# Swapping residues in a minibinder for UPF0102 protein BGO39_27430

The target was UPF0102 protein BGO39_27430 from unclassified Chloroflexota, or possibly one domain of it.

Target sequence: MERRARKTLGNLGERLAAGKLTEMGYRIISTNWRCEIGELDIVAWHGDCLTFVEVRTRRGGRAGTPEESITPVKRQRLQNLVEAYLISHTELQDGKGQPPPCRVDLAAVEFEPGGKLVRLDLIENIIN

Starting binder: MRKNRRAYRKLFYAIARYRVRRYRAAEGDAVTMDVGEKDDELYLVIRKDGEILNSMTGDDLFSDR

Backbone model:
Amino acid sequence: MERRARKTLGNLGERLAAGKLTEMGYRIISTNWRCEIGELDIVAWHGDCLTFVEVRTRRGGRAGTPEESITPVKRQRLQNLVEAYLISHTELQDGKGQPPPCRVDLAAVEFEPGGKLVRLDLIENIIN
Amino acid sequence: MRKNRRAYRKLFYAIARYRVRRYRAAEGDAVTMDVGEKDDELYLVIRKDGEILNSMTGDDLFSDR
């Protein structure tokens, strides 16, 4: 039971994040992109910056914030996924073979235990 | 699995080549790359003047974490 509820809540969190990004002027070009080493949740243009948005959904107050779930290991995994994405999308390179400016953002989504949305925030540039 | 191993090797080398280009763009042409497979483990080491700037193994990239 809890597995289905977590999957449903995560899917809702991703849909809410995508909606907020669109409202903020992001142009989403891919969702749930997968390769051999994992998945990127949302890939979008924000102006000339190619932005990879990690969506973290939390329910209740028992765990830390969505931000606190982004460990050094997860940061390295996200960086590897961004590299894999860029390697497979060479059409994004400029005339010198360089990728566009890139950024990884966090969409922090929090629900109350009863399912009410209480936070939907975008935190820019979570990988240094 | 054999199918996964071929795809993993291809991706690993693609990432290695991508990284060395990025490091050369940032650090100049003196950046070197040593990439290969030893004892069934993929490896990458990127150096400048003896200093390791970046390294990666197949386990680092493909381990379930």
């Amino acid at each position: 039971m809890e597995r289905r509820a977590r999957k449903t809540l995560g899917n809702l969190g991703e849909r809410l994040a995508a909606g907020k990004l669109t409202e903020m002027g992001y142009r989403i070009i891919s969702t749930n992109w997968r390769c051999e080493i994992g998945e990127l949740d949302i890939v979008a243009w924000h102006g000339d910056c190619l932005t990879f948005v990690e969506v973290r959904t939390r329910r209740g107050g028992r765990a830390g914030t969505p931000e606190e779930s982004i460990t050094p290991v997860k940061r390295q995994r996200l960086q590897n996924l961004v590299e894999a994405y860029l390697i497979s999308h060479t059409e994004l390179q400029d005339g010198k073979g360089q990728p566009p400016p890139c950024r990884v953002d966090l969409a922090a989504v929090e629900f109350e235990p009863g399912g009410k949305l209480v936070r939907l925030d975008l935190i820019e540039n979570i990988i240094n | 699995m054999r199918k996964n191993r071929r795809a993993y090797r291809k991706l690993f080398y693609a990432i290695a080549r991508y990284r060395v280009r990025r490091y050369r763009a940032a650090e100049g042409d003196a950046v070197t790359m040593d990439v290969g497979e030893k004892d069934d483990e993929l490896y990458l080491v990127i150096r400048k003047d003896g200093e390791i700037l970046n390294s990666m193994t197949g386990d680092d990239l493909f381990s379930d974490r």

All structures and outcomes here were predicted by computer, and none was measured.

Trial 1. The swaps A7I, R19Y and R65M ranked far lower than the starting design, which remained the parent, the best design so far. In the binder's first helix, Arg19 had made a hydrogen bond to target Asn80 and a salt bridge with Glu83. Binder Ala7 had only grazed target Glu36, and Arg65 had no lasting contact. The variant could not be placed reliably on the target. Losing the charge pair was a plausible cause, though the three swaps could not be separated.

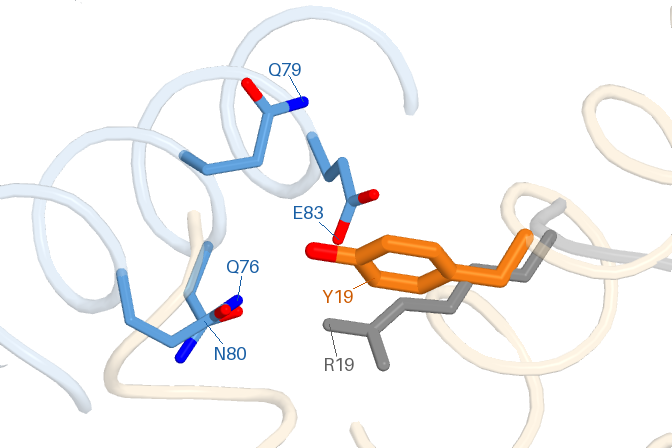
R19Y laid onto the parent's pose, with the old side chain gray, the new one orange, and target Gln76, Gln79, Asn80 and Glu83 blue. The close-ups each come from a single predicted structure, whose polar contacts are dashed; only those that persist from model to model count as bonds in the text.

Trial 2. With A7V and L11H, the design ranked far lower than the parent. Binder Leu11, a helical turn beyond Ala7, had rested against Glu36 and Ile37 in a target loop, and the variant had no dependable docking arrangement. Polar histidine may have been a poor partner for the isoleucine, although the extra bulk at position 7 could also have mattered.

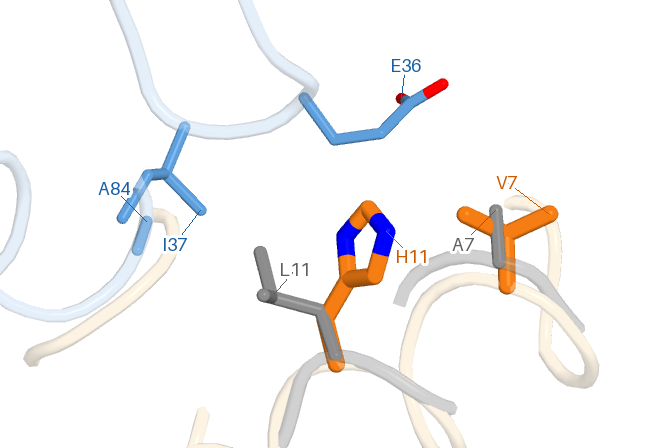
L11H and A7V, with target Glu36, Ile37 and Ala84.

Trial 3. Pairing R19V with R65T gave a far lower ranking. Valine could offer neither the hydrogen bond to target Asn80 nor the salt bridge to Glu83, and the binder's placement became uncertain. This again suggested a need for the long, positive side chain of Arg19, with the caveat that both trials replacing it also changed the terminal Arg65.

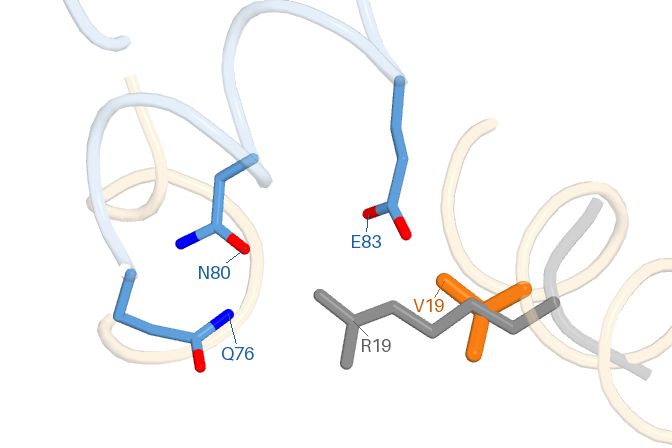
R19V laid onto the parent's pose, with target Gln76, Asn80 and Glu83.

Trial 4. The single swap R22Q ranked higher and became the parent. Arg22, farther along the binder's first helix, had hydrogen-bonded to target Gln98 and leaned on Pro99. Glutamine only brushed the target loop from Gly97 to Pro99. The arginine's interactions thus appeared dispensable, but the contacts did not explain why a shorter, neutral residue did better.

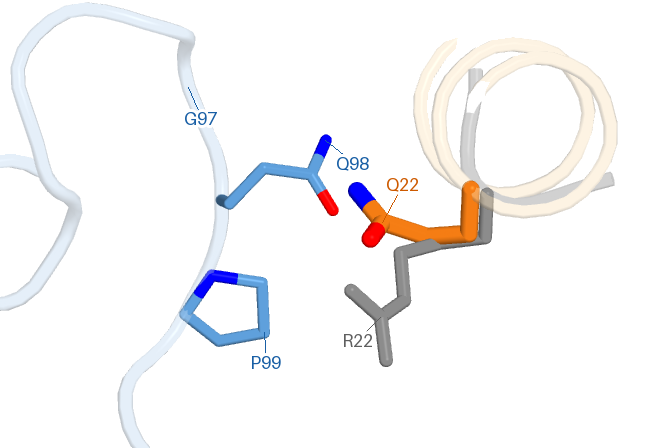
R22Q, with target Gly97, Gln98 and Pro99.

Trial 5. Together, Y18L and R21K ranked far lower than the new parent. Binder Tyr18 had lain against Glu83, Leu86 and Ile87 on a target helix, while binder Arg21 had hydrogen-bonded to the backbone of target Gly97. No trustworthy pose emerged for the variant. Leucine may have covered the helix less well than a broad ring, or lysine may have missed the backbone bond.

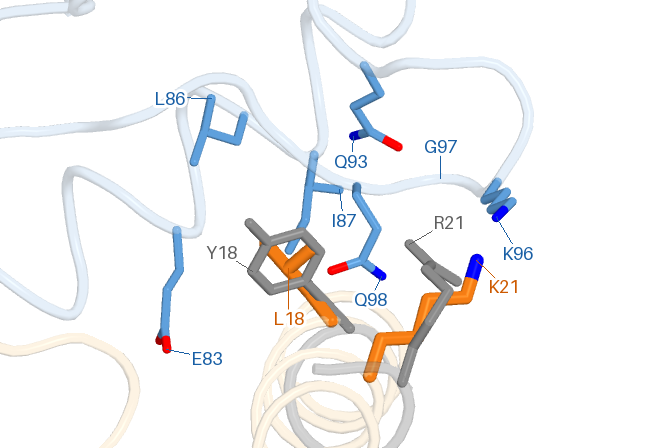
Y18L and R21K laid onto the parent's pose, with target residues including Glu83, Leu86, Ile87 and Gly97.

Trial 6. On its own, R17K ranked lower. Neither arginine nor lysine at this position in the binder's first helix kept in contact with the target, and the positive charge was preserved. The contacts offered no explanation, but even a conservative swap outside the contact surface carried a cost.

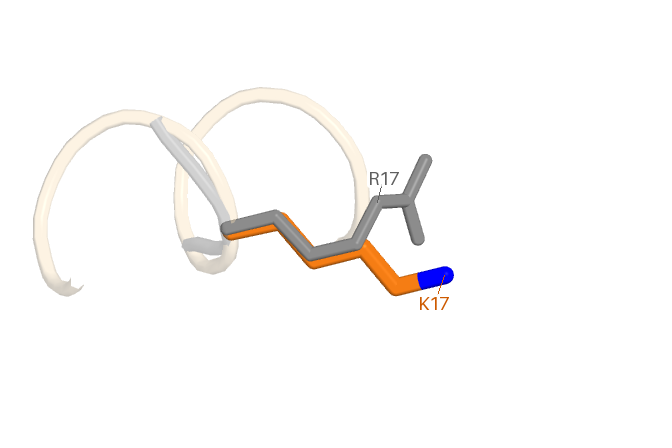
R17K, with no target residue near enough to draw.

Trial 7. The Y8E variant ranked far lower. Tyr8, early in the binder's first helix, had sat against target Glu36, whereas the variant could not be positioned with confidence. The swap removed an aromatic surface and introduced a negative charge near another one, so lost packing and repulsion were both reasonable explanations.

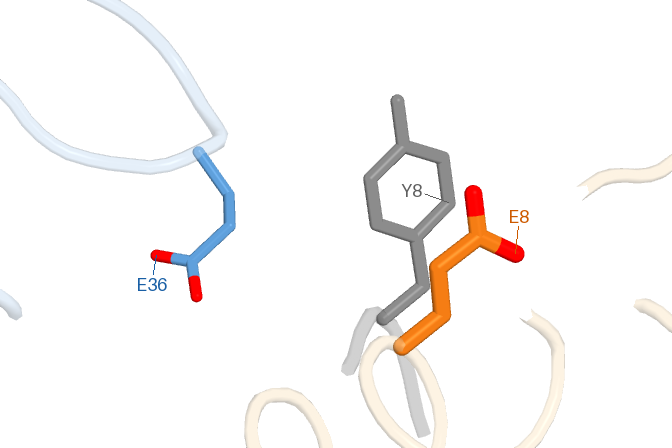
Y8E laid onto the parent's pose, with target Glu36.

Trial 8. Combining N4A, L61M and D64P sent the ranking far lower. In the binder's second helix, Leu61 had touched both Ile37 and Asn80 of the target, and methionine kept only Ile37. In the binder's tail, Asp64 had skimmed target Val73 and Arg77, and proline skimmed only Arg77. Binder position 4 had no regular contact either way. These modest changes did not clearly account for so large a drop.

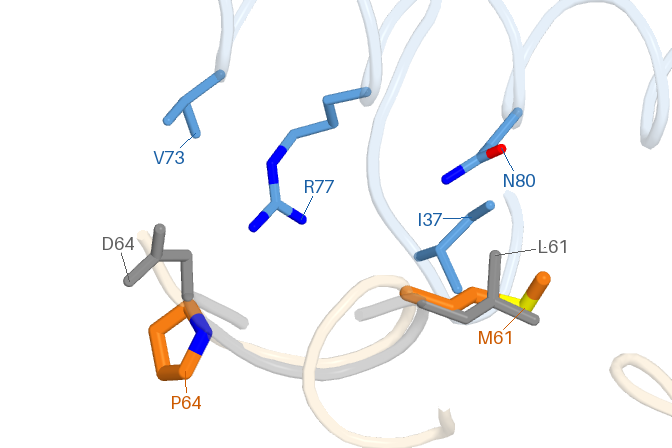
L61M and D64P, with target Ile37, Val73, Arg77 and Asn80.

Trial 9. Combining Y18F, S55Q and D64P moved the ranking higher, and all three swaps joined R22Q in the parent. Binder Phe18 kept the tyrosine's contacts with target Glu83, Leu86 and Ile87 and added Pro99. Position 55, on the binder's third strand, stayed out of the interface, and Pro64 no longer reached the target consistently. A ring without its hydroxyl may have suited this largely nonpolar patch, but its contribution was not isolated.

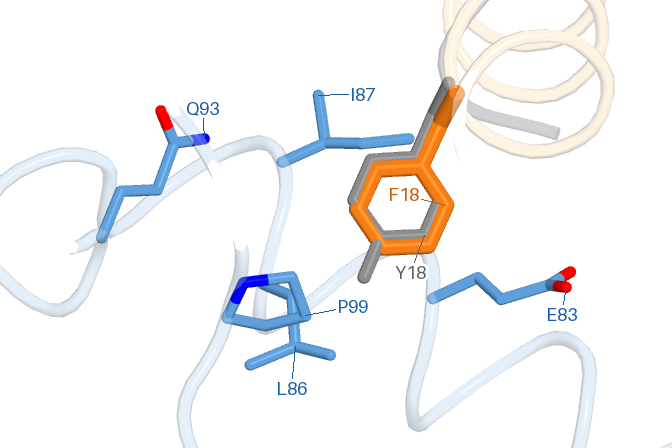
Y18F, with target Glu83, Leu86, Ile87, Gln93 and Pro99.

Trial 10. With V35A and L44F, the design ranked higher, and both swaps were carried forward. These positions lay on the binder's first and second strands, and neither engaged the target before or after. The contacts left the gain unexplained, though a change in the binder's own packing was one possibility.

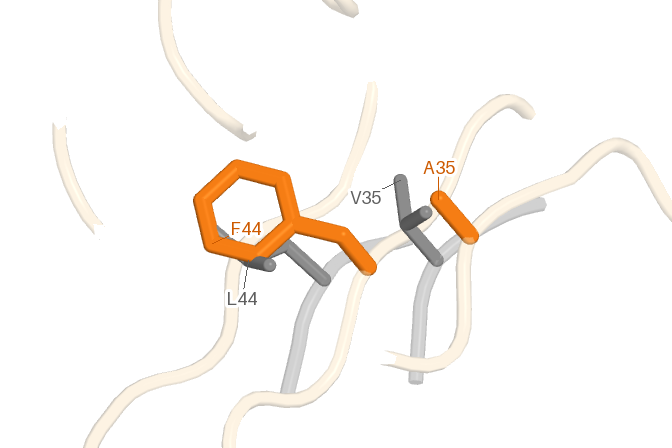
V35A and L44F, with no target residue near enough to draw.

Trial 11. The swaps D29P and L61M ranked about level with the parent and were not kept. Binder position 29, in a loop, made no persistent contact in either form. Met61 again held on to target Ile37 and lost Asn80, which suggested that this loss alone had not caused the large drop in trial 8.

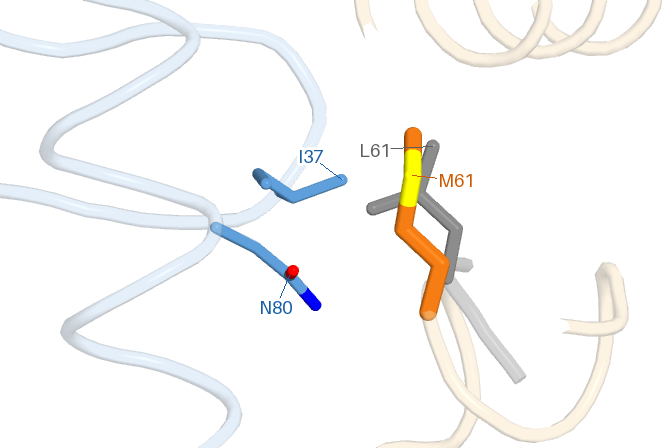
L61M, with target Ile37 and Asn80.

Trial 12. The single swap F18K ranked far lower. Binder Phe18 had spanned target Glu83, Leu86, Ile87 and Pro99, and with lysine there the prediction settled on no reliable complex. Lysine might in principle have paired with Glu83, but the rest of the patch was hydrophobic. Taken with trial 5, this pointed to a preference for an aromatic ring.

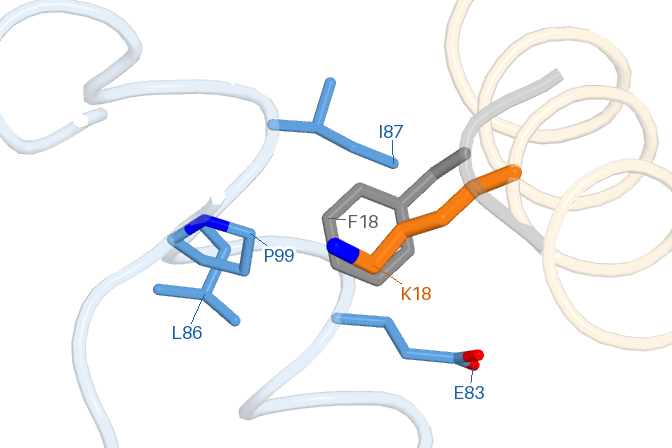
F18K, with target Glu83, Leu86, Ile87 and Pro99.

Trial 13. Pairing D40G with L61M left the ranking essentially unchanged, so the parent stood. Neither residue at binder loop position 40 had a stable target contact, and Met61 once more met target Ile37 without Asn80. Methionine seemed tolerable in this parent, with no sign of an advantage.

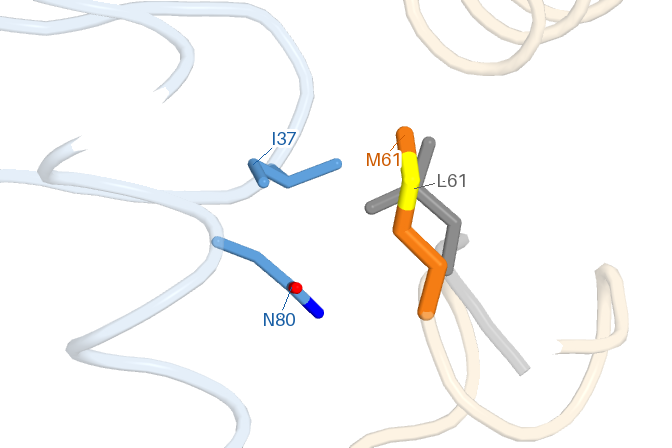
L61M, shown beside target Ile37 and Asn80.

Trial 14. A variant carrying M56A and F62P ranked far lower. Phe62, in the binder's second helix, had pressed against target Ile37, which proline scarcely reached. On the third strand, alanine lost Met56's faint contact with target Asn80. Binder Tyr8 and Pro64 gained contacts with Ile37, evidently without making up the difference. Removing the ring or distorting the helix with proline could have been responsible, as could the loss of Met56.

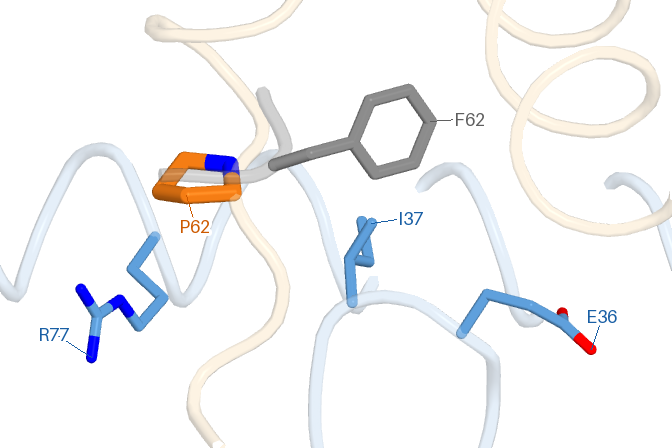
F62P, with target Glu36, Ile37 and Arg77.

Trial 15. Together, L11Y and F62L ranked lower. Binder Tyr11 retained the leucine's contacts with target Glu36 and Ile37 and extended to Cys35 and Ala84. Meanwhile, binder Leu62 lost the phenylalanine's hold on Ile37, and Tyr8 no longer rested on Glu36. Those losses may have outweighed the tyrosine's wider reach, or the larger residue may itself have fitted poorly.

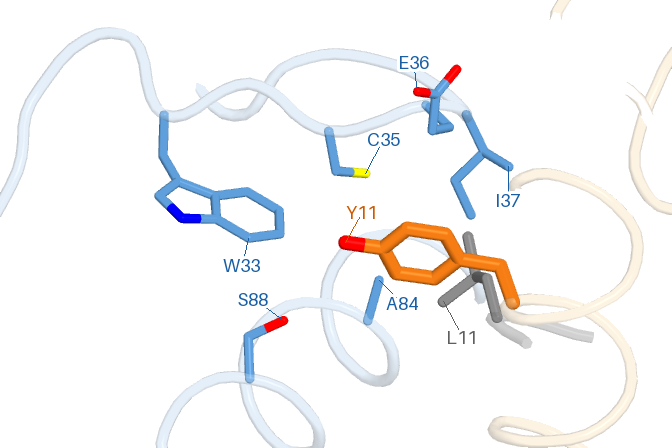
L11Y, with target Trp33, Cys35, Glu36, Ile37, Ala84 and Ser88.

Trial 16. The D60E variant ranked about the same as the parent and was not adopted. Although it adjoined Leu61 in the binder's second helix, position 60 had no sustained target contact with either residue. Lengthening this acidic side chain by one carbon made little apparent difference.

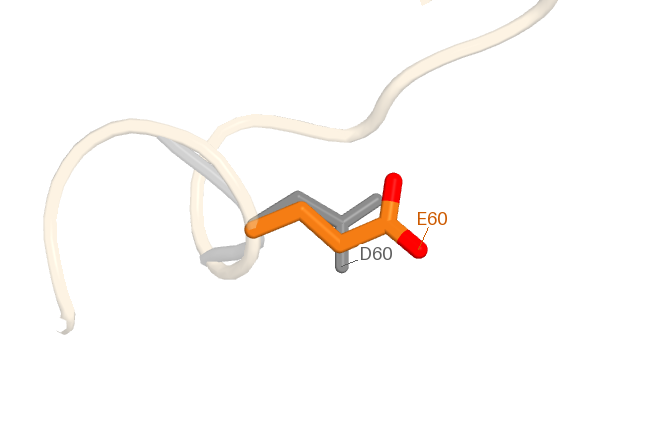
D60E, with no target residue near enough to draw.

Trial 17. After A7Y and L11A, the design ranked far lower. Binder Tyr7 settled against target Glu36, which alanine had only grazed. Binder Ala11 also contacted Glu36 but lacked the leucine's reach to Ile37. The likely lesson was that extra contact with the glutamate could not replace hydrophobic packing on the isoleucine, though neither swap was tested alone.

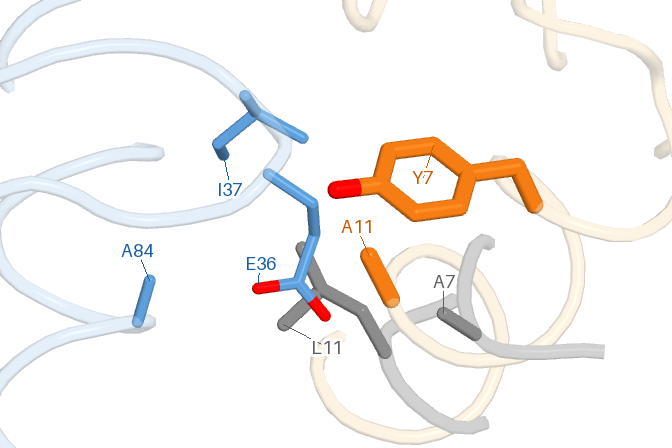
L11A and A7Y, with target Glu36, Ile37 and Ala84.

Trial 18. The pair L11H and A14W ranked far lower. Binder Leu11 had covered target Glu36 and Ile37, and the small Ala14 had tucked against Ile87. The variant's position on the target was unresolved. Tryptophan may have been too bulky for that spot, but histidine at position 11 had also accompanied a large drop in trial 2, so either swap could have been the cause.

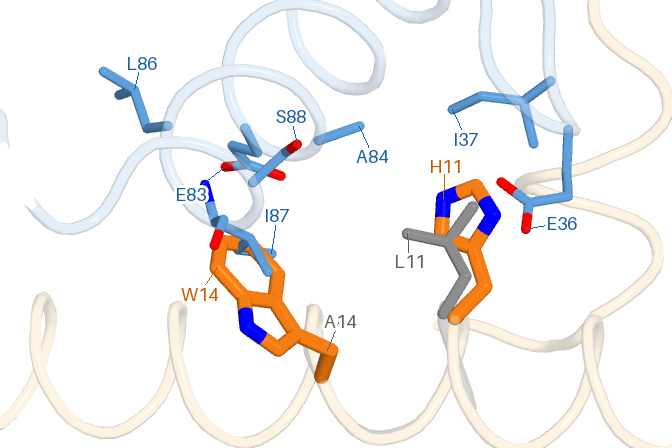
A14W and L11H laid onto the parent's pose, with target residues including Glu36, Ile37, Ala84 and Ile87.

The best design overall was the one from trial 10, carrying Y18F, R22Q, V35A, L44F, S55Q and D64P. It ranked far higher than the starting binder, and its interface was predicted with confidence.

Final binder: MRKNRRAYRKLFYAIARFRVRQYRAAEGDAVTMDAGEKDDELYFVIRKDGEILNQMTGDDLFSPR

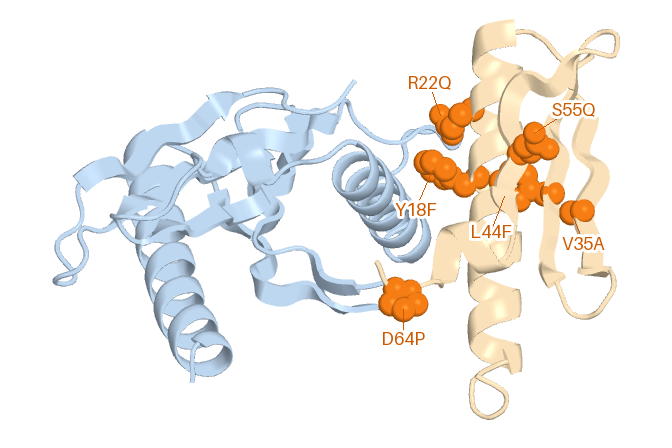
The final complex, with the target pale blue, the binder pale orange, and side chains that differ from the start as orange spheres.

The predictions favored a binder that covered two target features, the loop at Glu36 and Ile37 and the helical surface from Asn80 to Ile87. At the loop, they favored binder Tyr8 against Glu36 and the sizeable hydrophobic side chains of Leu11, Leu61 and Phe62 around Ile37. Along the helix, the best design placed a small Ala14 and a nonpolar Ile15 against target Ile87, and an aromatic Phe18 across Glu83, Leu86, Ile87 and nearby Pro99. Binder Arg19 supplied a hydrogen bond to target Asn80 and a positive partner for Glu83, while the terminal Arg65 lay against target Val73.

Elsewhere in the binder, the predictions preferred glutamine to arginine at position 22 and arginine to lysine at 17, for reasons the contacts did not reveal. The clearest things to avoid were glutamate at 8 and lysine at 18, each tested alone. Combined swaps also argued, less directly, against giving up Arg19, replacing Leu11 with a tiny or polar residue, crowding position 14, or removing the ring at 18 or 62.